Engineer: The target is a tRNA-binding domain-containing protein, with this sequence: METQTELEKEIGTIEPEMLSLKPEKVKIVEVKVLPVGEKKNLKVNCLVKHPDKEESITISSVSYLRDKAVKTTGLWYNLDKEENIQKGSALAIFLEKTNSKNLKELEGKEVDTELDGNYLCFKAY

The starting design is a 90-residue minibinder: GARERRAKRRFRRLADRHRGDIQQASEPDVIVLESLVDAVDGFVEGGESLEELARSVQRLARETDKSKLSPRTRRIMEEFRREADRSLRQ

Co-folded model of the target and the binder:
């Protein structure tokens, strides 16, 4: 009895399974400011609806341009000495890109995304 | 210093390897995974010290009911703990 050898296998027609979500536009449904680490530095965490997934997911990172290069960082909640969101911070850039005056205005916004490895983050450029 | 620069590289790679698991896990795993990655981000991006990161990881490991986590999430948490321990010894 002979078995088919490995050398006789042909290219199949089955598409590969997705291992990460496609970078689609997502809708922000909830925004939280949560403490992180021992210093309890605050980070913005967004619950979003992705068109290809039934369950909502969280996104807390953003890609943006700095000095002609794409940077990807957390949405750190950094305030200036007047207790306003620090101008030039990743969060400030994200708010500007989404035409949002503050975090409350992010709810309901539809935002482009991109992959940072296997992690879907906001695209703010 | 050199110790902190090496640790930042290792933790950045570790967090990047597992960050996407946050978006694929269910509760309670997602909470633990998010906490681990956030602790690393606080060290790498947020100005926390290596000692502060290690305390965060150790506290999370101590306080989490591991019986409610998937085997994969338990392995990831142990990987973060081992990296914290390794980094403090250097």
């Amino acid at each position: 009895m002979e078995t088919q050898t490995e050398l006789e296998k042909e290219i199949g027609t089955i598409e590969p399974e997705m291992l990460s979500l496609k970078p689609e536009k997502v809708k922000i449904v909830e925004v939280k400011v949560l403490p992180v680490g021992e210093k309890k530095n605050l980070k913005v965490n967004c619950l979003v609806k992705h068109p290809d997934k039934e369950e909502s997911i969280t996104i807390s990172s953003v890609s943006y341009l700095r000095d002609k290069a794409v940077k990807t960082t957390g949405l750190w909640y950094n305030l200036d000495k007047e207790e306003n969101i620090q101008k030039g911070s990743a969060l400030a850039i994200f708010l500007e890109k989404t035409n949002s005056k503050n975090l409350k205005e992010l709810e309901g916004k539809e935002v482009d995304t991109e992959l940072d490895g296997n992690y879907l983050c906001f695209k703010a450029y | 210093g050199a110790r902190e620069r090496r640790a930042k590289r290792r933790f950045r790679r570790l967090a990047d390897r597992h960050r996407g698991d946050i978006q694929q896990a269910s509760e309670p795993d997602v909470i633990v995974l998010e906490s681990l990655v956030d602790a690393v981000d606080g060290f790498v991006e947020g100005g926390e010290s290596l000692e502060e990161l290690a305390r965060s990881v150790q506290r999370l490991a101590r306080e989490t009911d591991k019986s409610k986590l998937s085997p994969r999430t338990r392995r990831i948490m142990e990987e973060f703990r081992r990296e914290a321990d390794r980094s403090l010894r250097q």

How does it sit?

Analyst: Every structure and binding outcome here is computed, not measured. The binder's first helix lies against target Ile57, Tyr119 and Leu120. Its second runs past target Lys43, Asn45, Thr58 and Trp76, and its third meets the target loop carrying Glu38 and Lys39.

Engineer: Binder Gln23 packs against target Ile57, Tyr119 and Leu120 and hydrogen-bonds to the backbone of Thr58 and Leu120. Binder Gly46 grazes target Asn41. Briefly: Gln23→Glu + Gly46→Glu and binding?

Analyst: Impairs it greatly, as predicted against the starting design, our incumbent. No reliable pose emerges. Glutamate lacks glutamine's hydrogen-bond donor, but either change could be responsible.

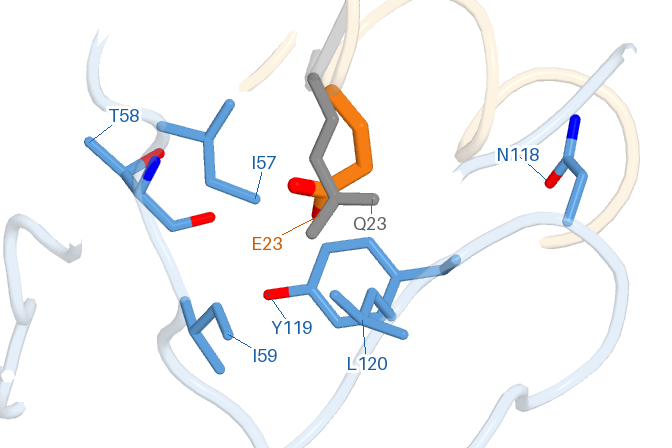
Gln23→Glu laid onto the incumbent's pose near target Thr58, Tyr119 and Leu120, with the old side chain gray, the new one orange and target residues blue. These views use one predicted model apiece and draw its polar contacts as dashes; the text goes by what most predictions agree on, which may be fewer bonds.

Engineer: Would ordering Gln23→Met alone, at that same site, give me a better binder than I have now?

Analyst: No, a far worse one is predicted, again without a dependable pose. Methionine can pack, but probably cannot replace the amide's hydrogen bonds.

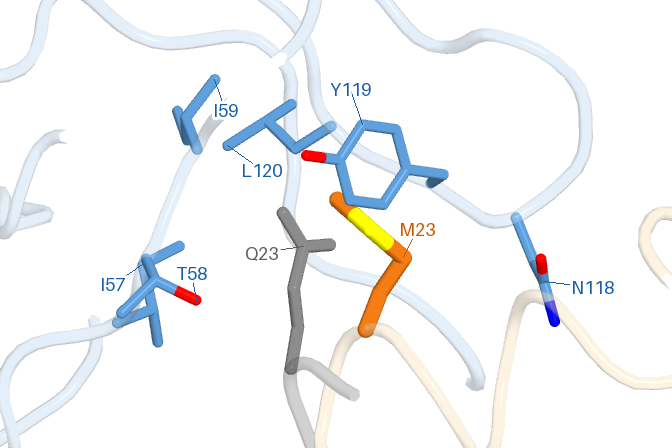
Gln23→Met laid onto the incumbent's pose near target Ile57, Thr58 and Leu120.

Engineer: Binder Arg19 rests on target Tyr119, close to the like-charged Lys43. Describe the binding consequence of Arg19→Asn.

Analyst: Decline, and the predicted drop is large. The mutant's placement is uncertain. Lost packing on Tyr119 may outweigh any relief from repulsion.

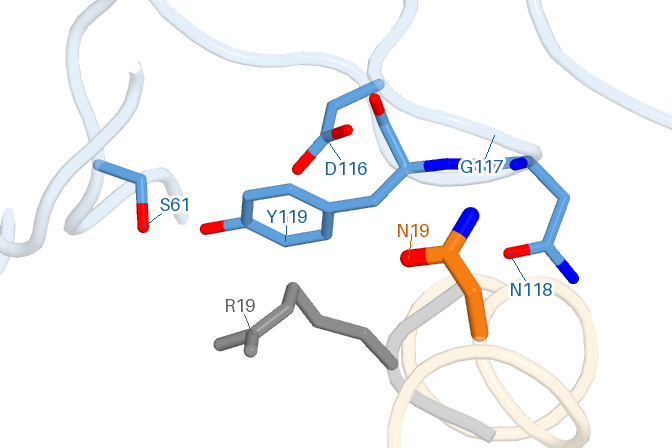
Arg19→Asn laid onto the incumbent's pose near target Asp116 and Tyr119.

Engineer: Binder Ala39, in the second helix, has no stable target contact. True or false: Ala39→Leu would cost some binding.

Analyst: False; it gains a great deal of predicted binding and becomes the incumbent. Leucine only brushes target Val36 and Gly37, and binder Arg19 no longer sits close to target Lys43. Such light contact hardly explains the gain; perhaps leucine steadies the binder's helices.

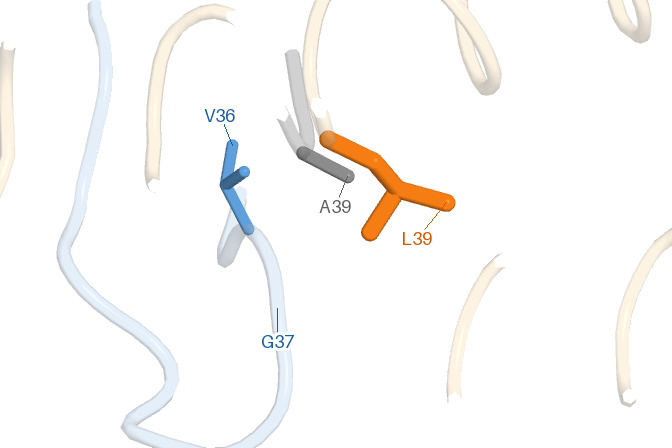
Ala39→Leu beside target Val36 and Gly37.

Engineer: Binder Gly47, in a loop, makes a backbone hydrogen bond to target Lys39. Briefly: Gly47→Leu and binding?

Analyst: Improves it, in the prediction, so it joins Leu39 in the incumbent. Leucine packs against target Asn41 and Trp76, probably covering surface that glycine leaves exposed.

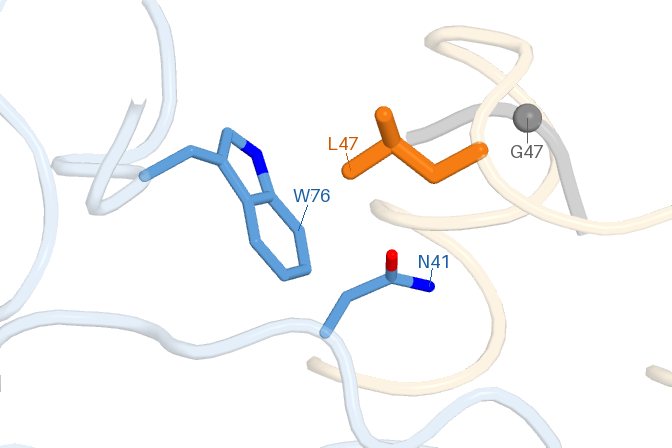
Gly47→Leu beside target Asn41 and Trp76.

Engineer: Binder Gln23 still has its packing and hydrogen bonds. Would ordering Gln23→Met on this incumbent give me a better binder?

Analyst: No, the expected binding is far worse. Methionine packs on target Tyr119 and Leu120, but the hydrogen bonds disappear, as does binder Glu34's bond to target Asn45. This suggests that filling the space is not enough: the target's backbone needs a polar partner.

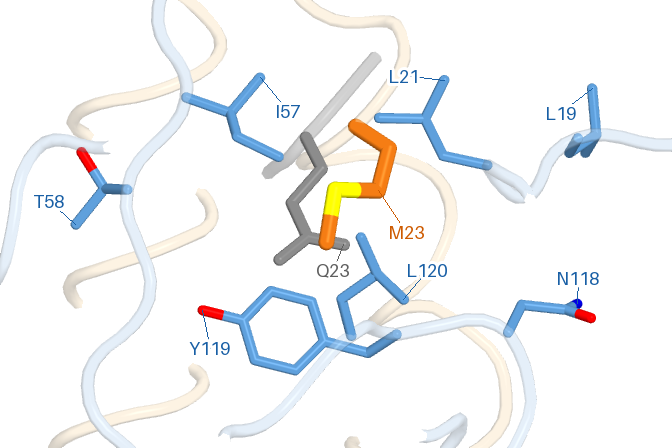
Gln23→Met beside target Thr58, Tyr119 and Leu120.

Engineer: Binder Glu34 hydrogen-bonds to target Asn45 and Thr58. What does Glu34→Phe do to binding?

Analyst: Decline, a steep one by prediction. Phenylalanine finds no lasting contact, presumably because its ring cannot pair with those polar side chains.

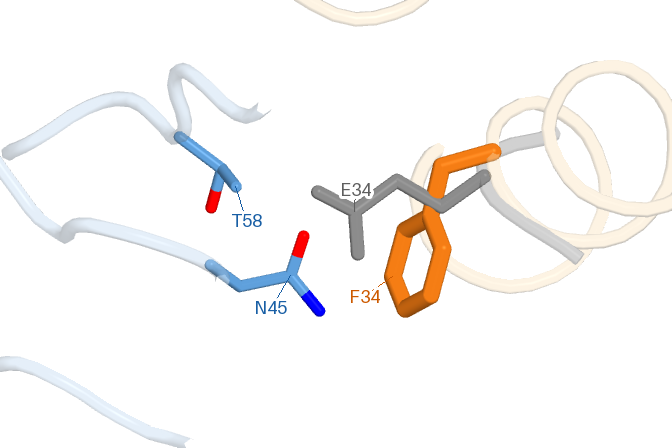
Glu34→Phe near target Asn45 and Thr58.

Engineer: Binder Glu45 packs on target Trp76 and hydrogen-bonds to it and to the Gly74 backbone. True or false: Glu45→Lys would cost some binding.

Analyst: False; predicted binding is retained, and the incumbent stays. Lysine keeps only the packing, but binder Asp41 picks up a hydrogen bond to Trp76, and binder Arg19 forms a salt bridge with target Asp116. These may compensate.

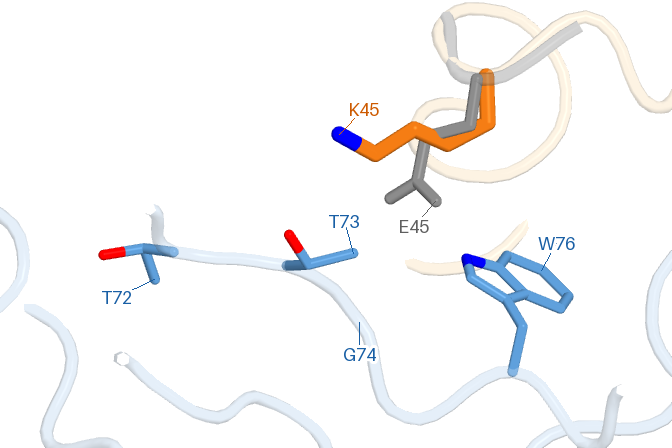
Glu45→Lys near target Gly74 and Trp76.

Engineer: Binder Gly42 only skims target Trp76. Briefly: Gly42→Ala and binding?

Analyst: No real effect is predicted, so Gly42 remains. Alanine packs on Trp76, but one methyl group apparently adds too little.

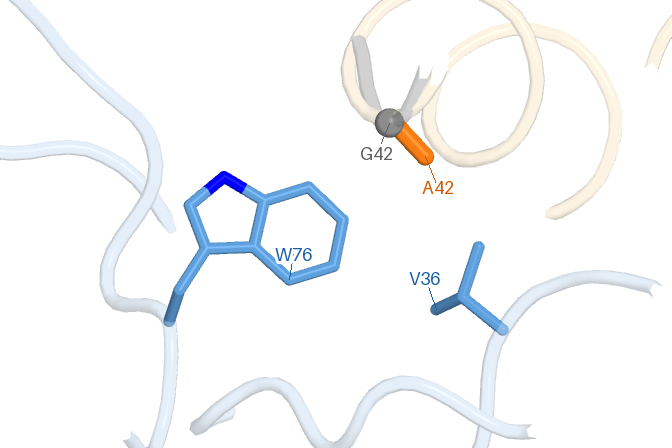
Gly42→Ala near target Val36 and Trp76.

Engineer: Binder Glu52 packs against target Glu38 and Lys39, forming a salt bridge with the lysine. Would ordering Glu52→Tyr give me a better binder?

Analyst: No, a much worse one, as modelled. Tyrosine hydrogen-bonds to the backbone of target Glu38 and packs on Lys40, but the salt bridge goes, and binder Glu48 loses its backbone-directed bonds to that loop. The ring likely disrupts a whole polar network.

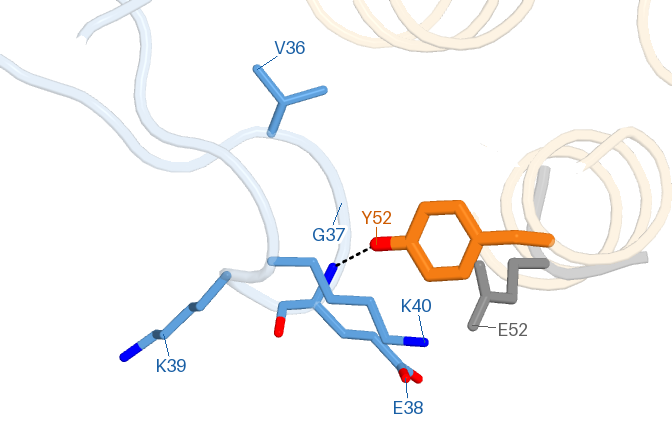
Glu52→Tyr beside target Glu38, Lys39 and Lys40.

Engineer: Binder Arg19 lies on target Tyr119, and binder Glu52 pairs with target Lys39. A verdict on binding with Arg19→Lys + Glu52→Arg?

Analyst: Decline, predicted to be severe, with no trustworthy pose. Arginine at 52 could repel target Lys39, and lysine at 19 lacks arginine's flat tip, but their effects cannot be separated.

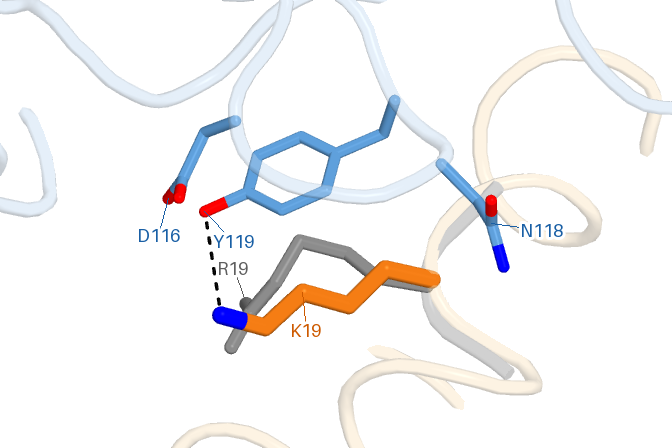
Arg19→Lys near target Asp116, Asn118 and Tyr119.

Engineer: Binder Leu47 packs on target Asn41 and Trp76. True or false: Leu47→Ala would cost some binding.

Analyst: True, predicted binding falls. Alanine makes a backbone hydrogen bond to Asn41 but loses the packing. Like glycine, it seems too small to reach Trp76.

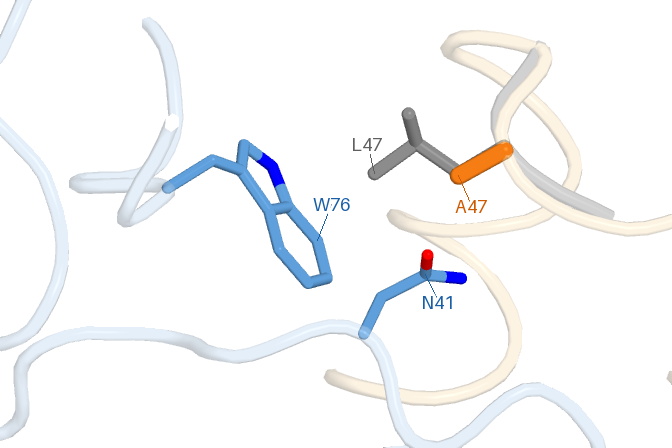
Leu47→Ala near target Asn41 and Trp76.

Engineer: Binder Gln24 lightly touches target Met18 through Leu21 and Lys53, while binder Glu34 bonds to target Asn45 and Thr58. Briefly: Gln24→Asn + Glu34→His and binding?

Analyst: Impairs it, by prediction. Asn24 makes a backbone hydrogen bond to target Lys53. His34 packs on target Thr58 and bonds to Ser60, giving up glutamate's bonds. Binder Gly20 and Gln23 also lose bonds to target Asn118 and Thr58, respectively. Neither change can be blamed individually.

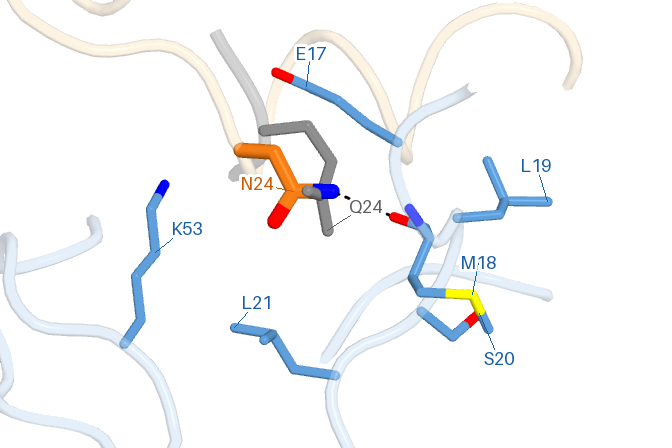
Gln24→Asn near target Leu19, Leu21 and Lys53.

Engineer: Gln24 has those same light contacts, and binder Glu45 bonds to target Gly74 and Trp76. Would ordering Gln24→Leu + Glu45→Met give me a better binder?

Analyst: Yes, a better binder is predicted, and both changes enter the incumbent. Leu24 packs against target Leu19 and Leu21, while Met45 just grazes Trp76. Binder Arg19 gains a salt bridge to target Asp116, and binder Ala25 and Asp41 gain hydrogen bonds to target Lys53 and Trp76, respectively. Hydrophobic packing among the leucines is a plausible cause, though neither change is isolated.

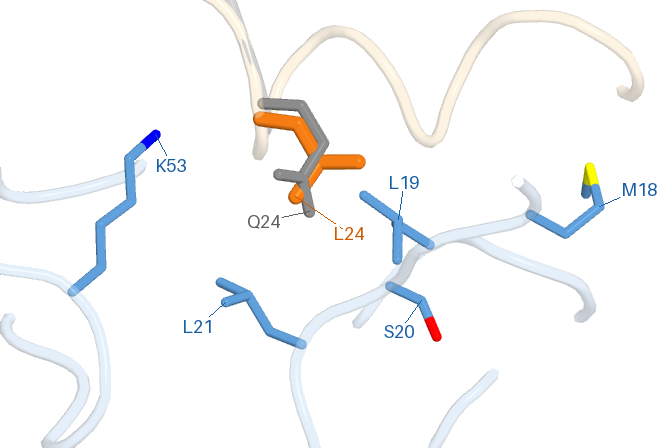
Gln24→Leu beside target Leu19 and Leu21.

Engineer: Binder Arg59 forms a salt bridge with target Glu38. The binding consequence of Arg59→Phe?

Analyst: None, to judge by the prediction, so Arg59 stays. Phenylalanine holds no contact, and binder Ser56 loses its hydrogen bond to Glu38. Those interactions apparently contribute little.

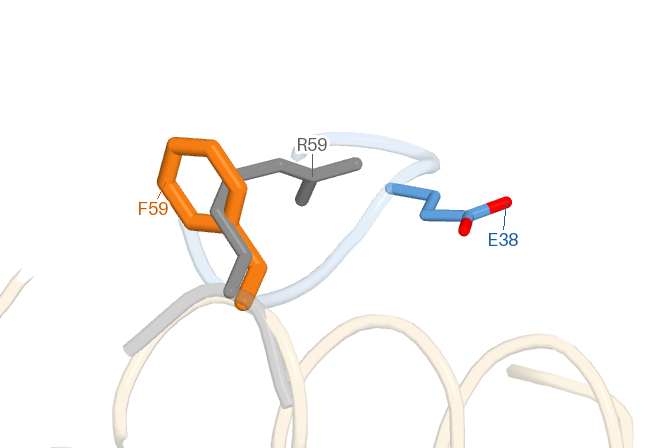
Arg59→Phe near target Glu38.

Engineer: Binder Arg19 now bonds to target Ser61, pairs with Asp116 and packs on Tyr119. True or false: Arg19→Gly would cost some binding.

Analyst: True, binding is expected to weaken. Glycine scarcely reaches Tyr119, and binder Arg17 and Gly20 lose their backbone hydrogen bonds to target Asn118. Arginine probably helps seat this stretch of helix.

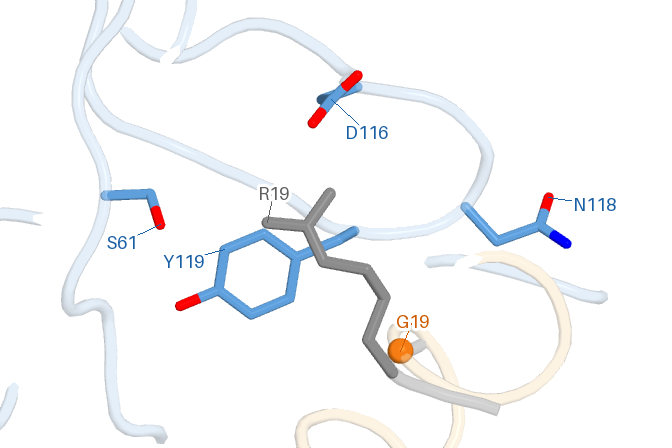
Arg19→Gly near target Ser61, Asp116 and Tyr119.

Engineer: Binder Arg55 makes only glancing contact with target Glu38. Briefly: Arg55→His and binding?

Analyst: Essentially no predicted effect, and the incumbent stands. Histidine's contact is just as faint, so the position seems peripheral.

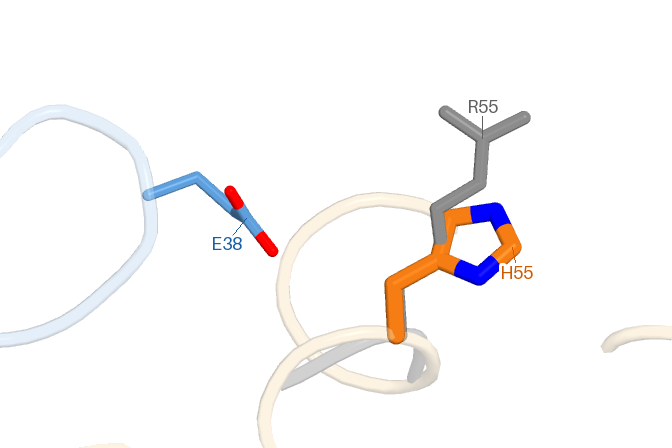
Arg55→His near target Glu38.

Engineer: Which design comes out best overall?

Analyst: The one carrying Ala39→Leu + Gly47→Leu + Gln24→Leu + Glu45→Met. It has a confidently modelled interface and far better predicted binding than the start. Its sequence is: GARERRAKRRFRRLADRHRGDIQLASEPDVIVLESLVDLVDGFVMGLESLEELARSVQRLARETDKSKLSPRTRRIMEEFRREADRSLRQ

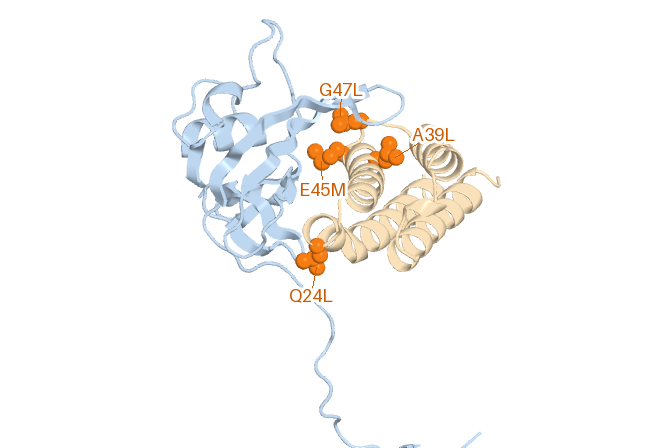
The final complex, with the target pale blue, the binder pale orange and side chains that differ from the start as orange spheres.

Engineer: So what does this target want from a binder?

Analyst: The predictions favor a set of polar anchors: binder Gln23 bonding to the backbone of target Thr58 and Leu120, Glu34 meeting target Asn45 and Thr58, Glu52 paired with target Lys39, and Arg19 spanning target Asp116 and Tyr119. Binder Asp38 and Asp41 also pair with target Lys43, though no mutant probes them.

Around these, they favor leucine at binder position 47 against target Trp76, at 39 for less clear reasons, and possibly at 24 against target Leu19 and Leu21, a gain seen only alongside Met45. Binder positions 42, 45, 55 and 59 tolerate the substitutions tried. The predictions argue against shrinking Arg19 or Leu47, and against trading the anchors' hydrogen bonds and charge pairs for hydrophobic or aromatic bulk.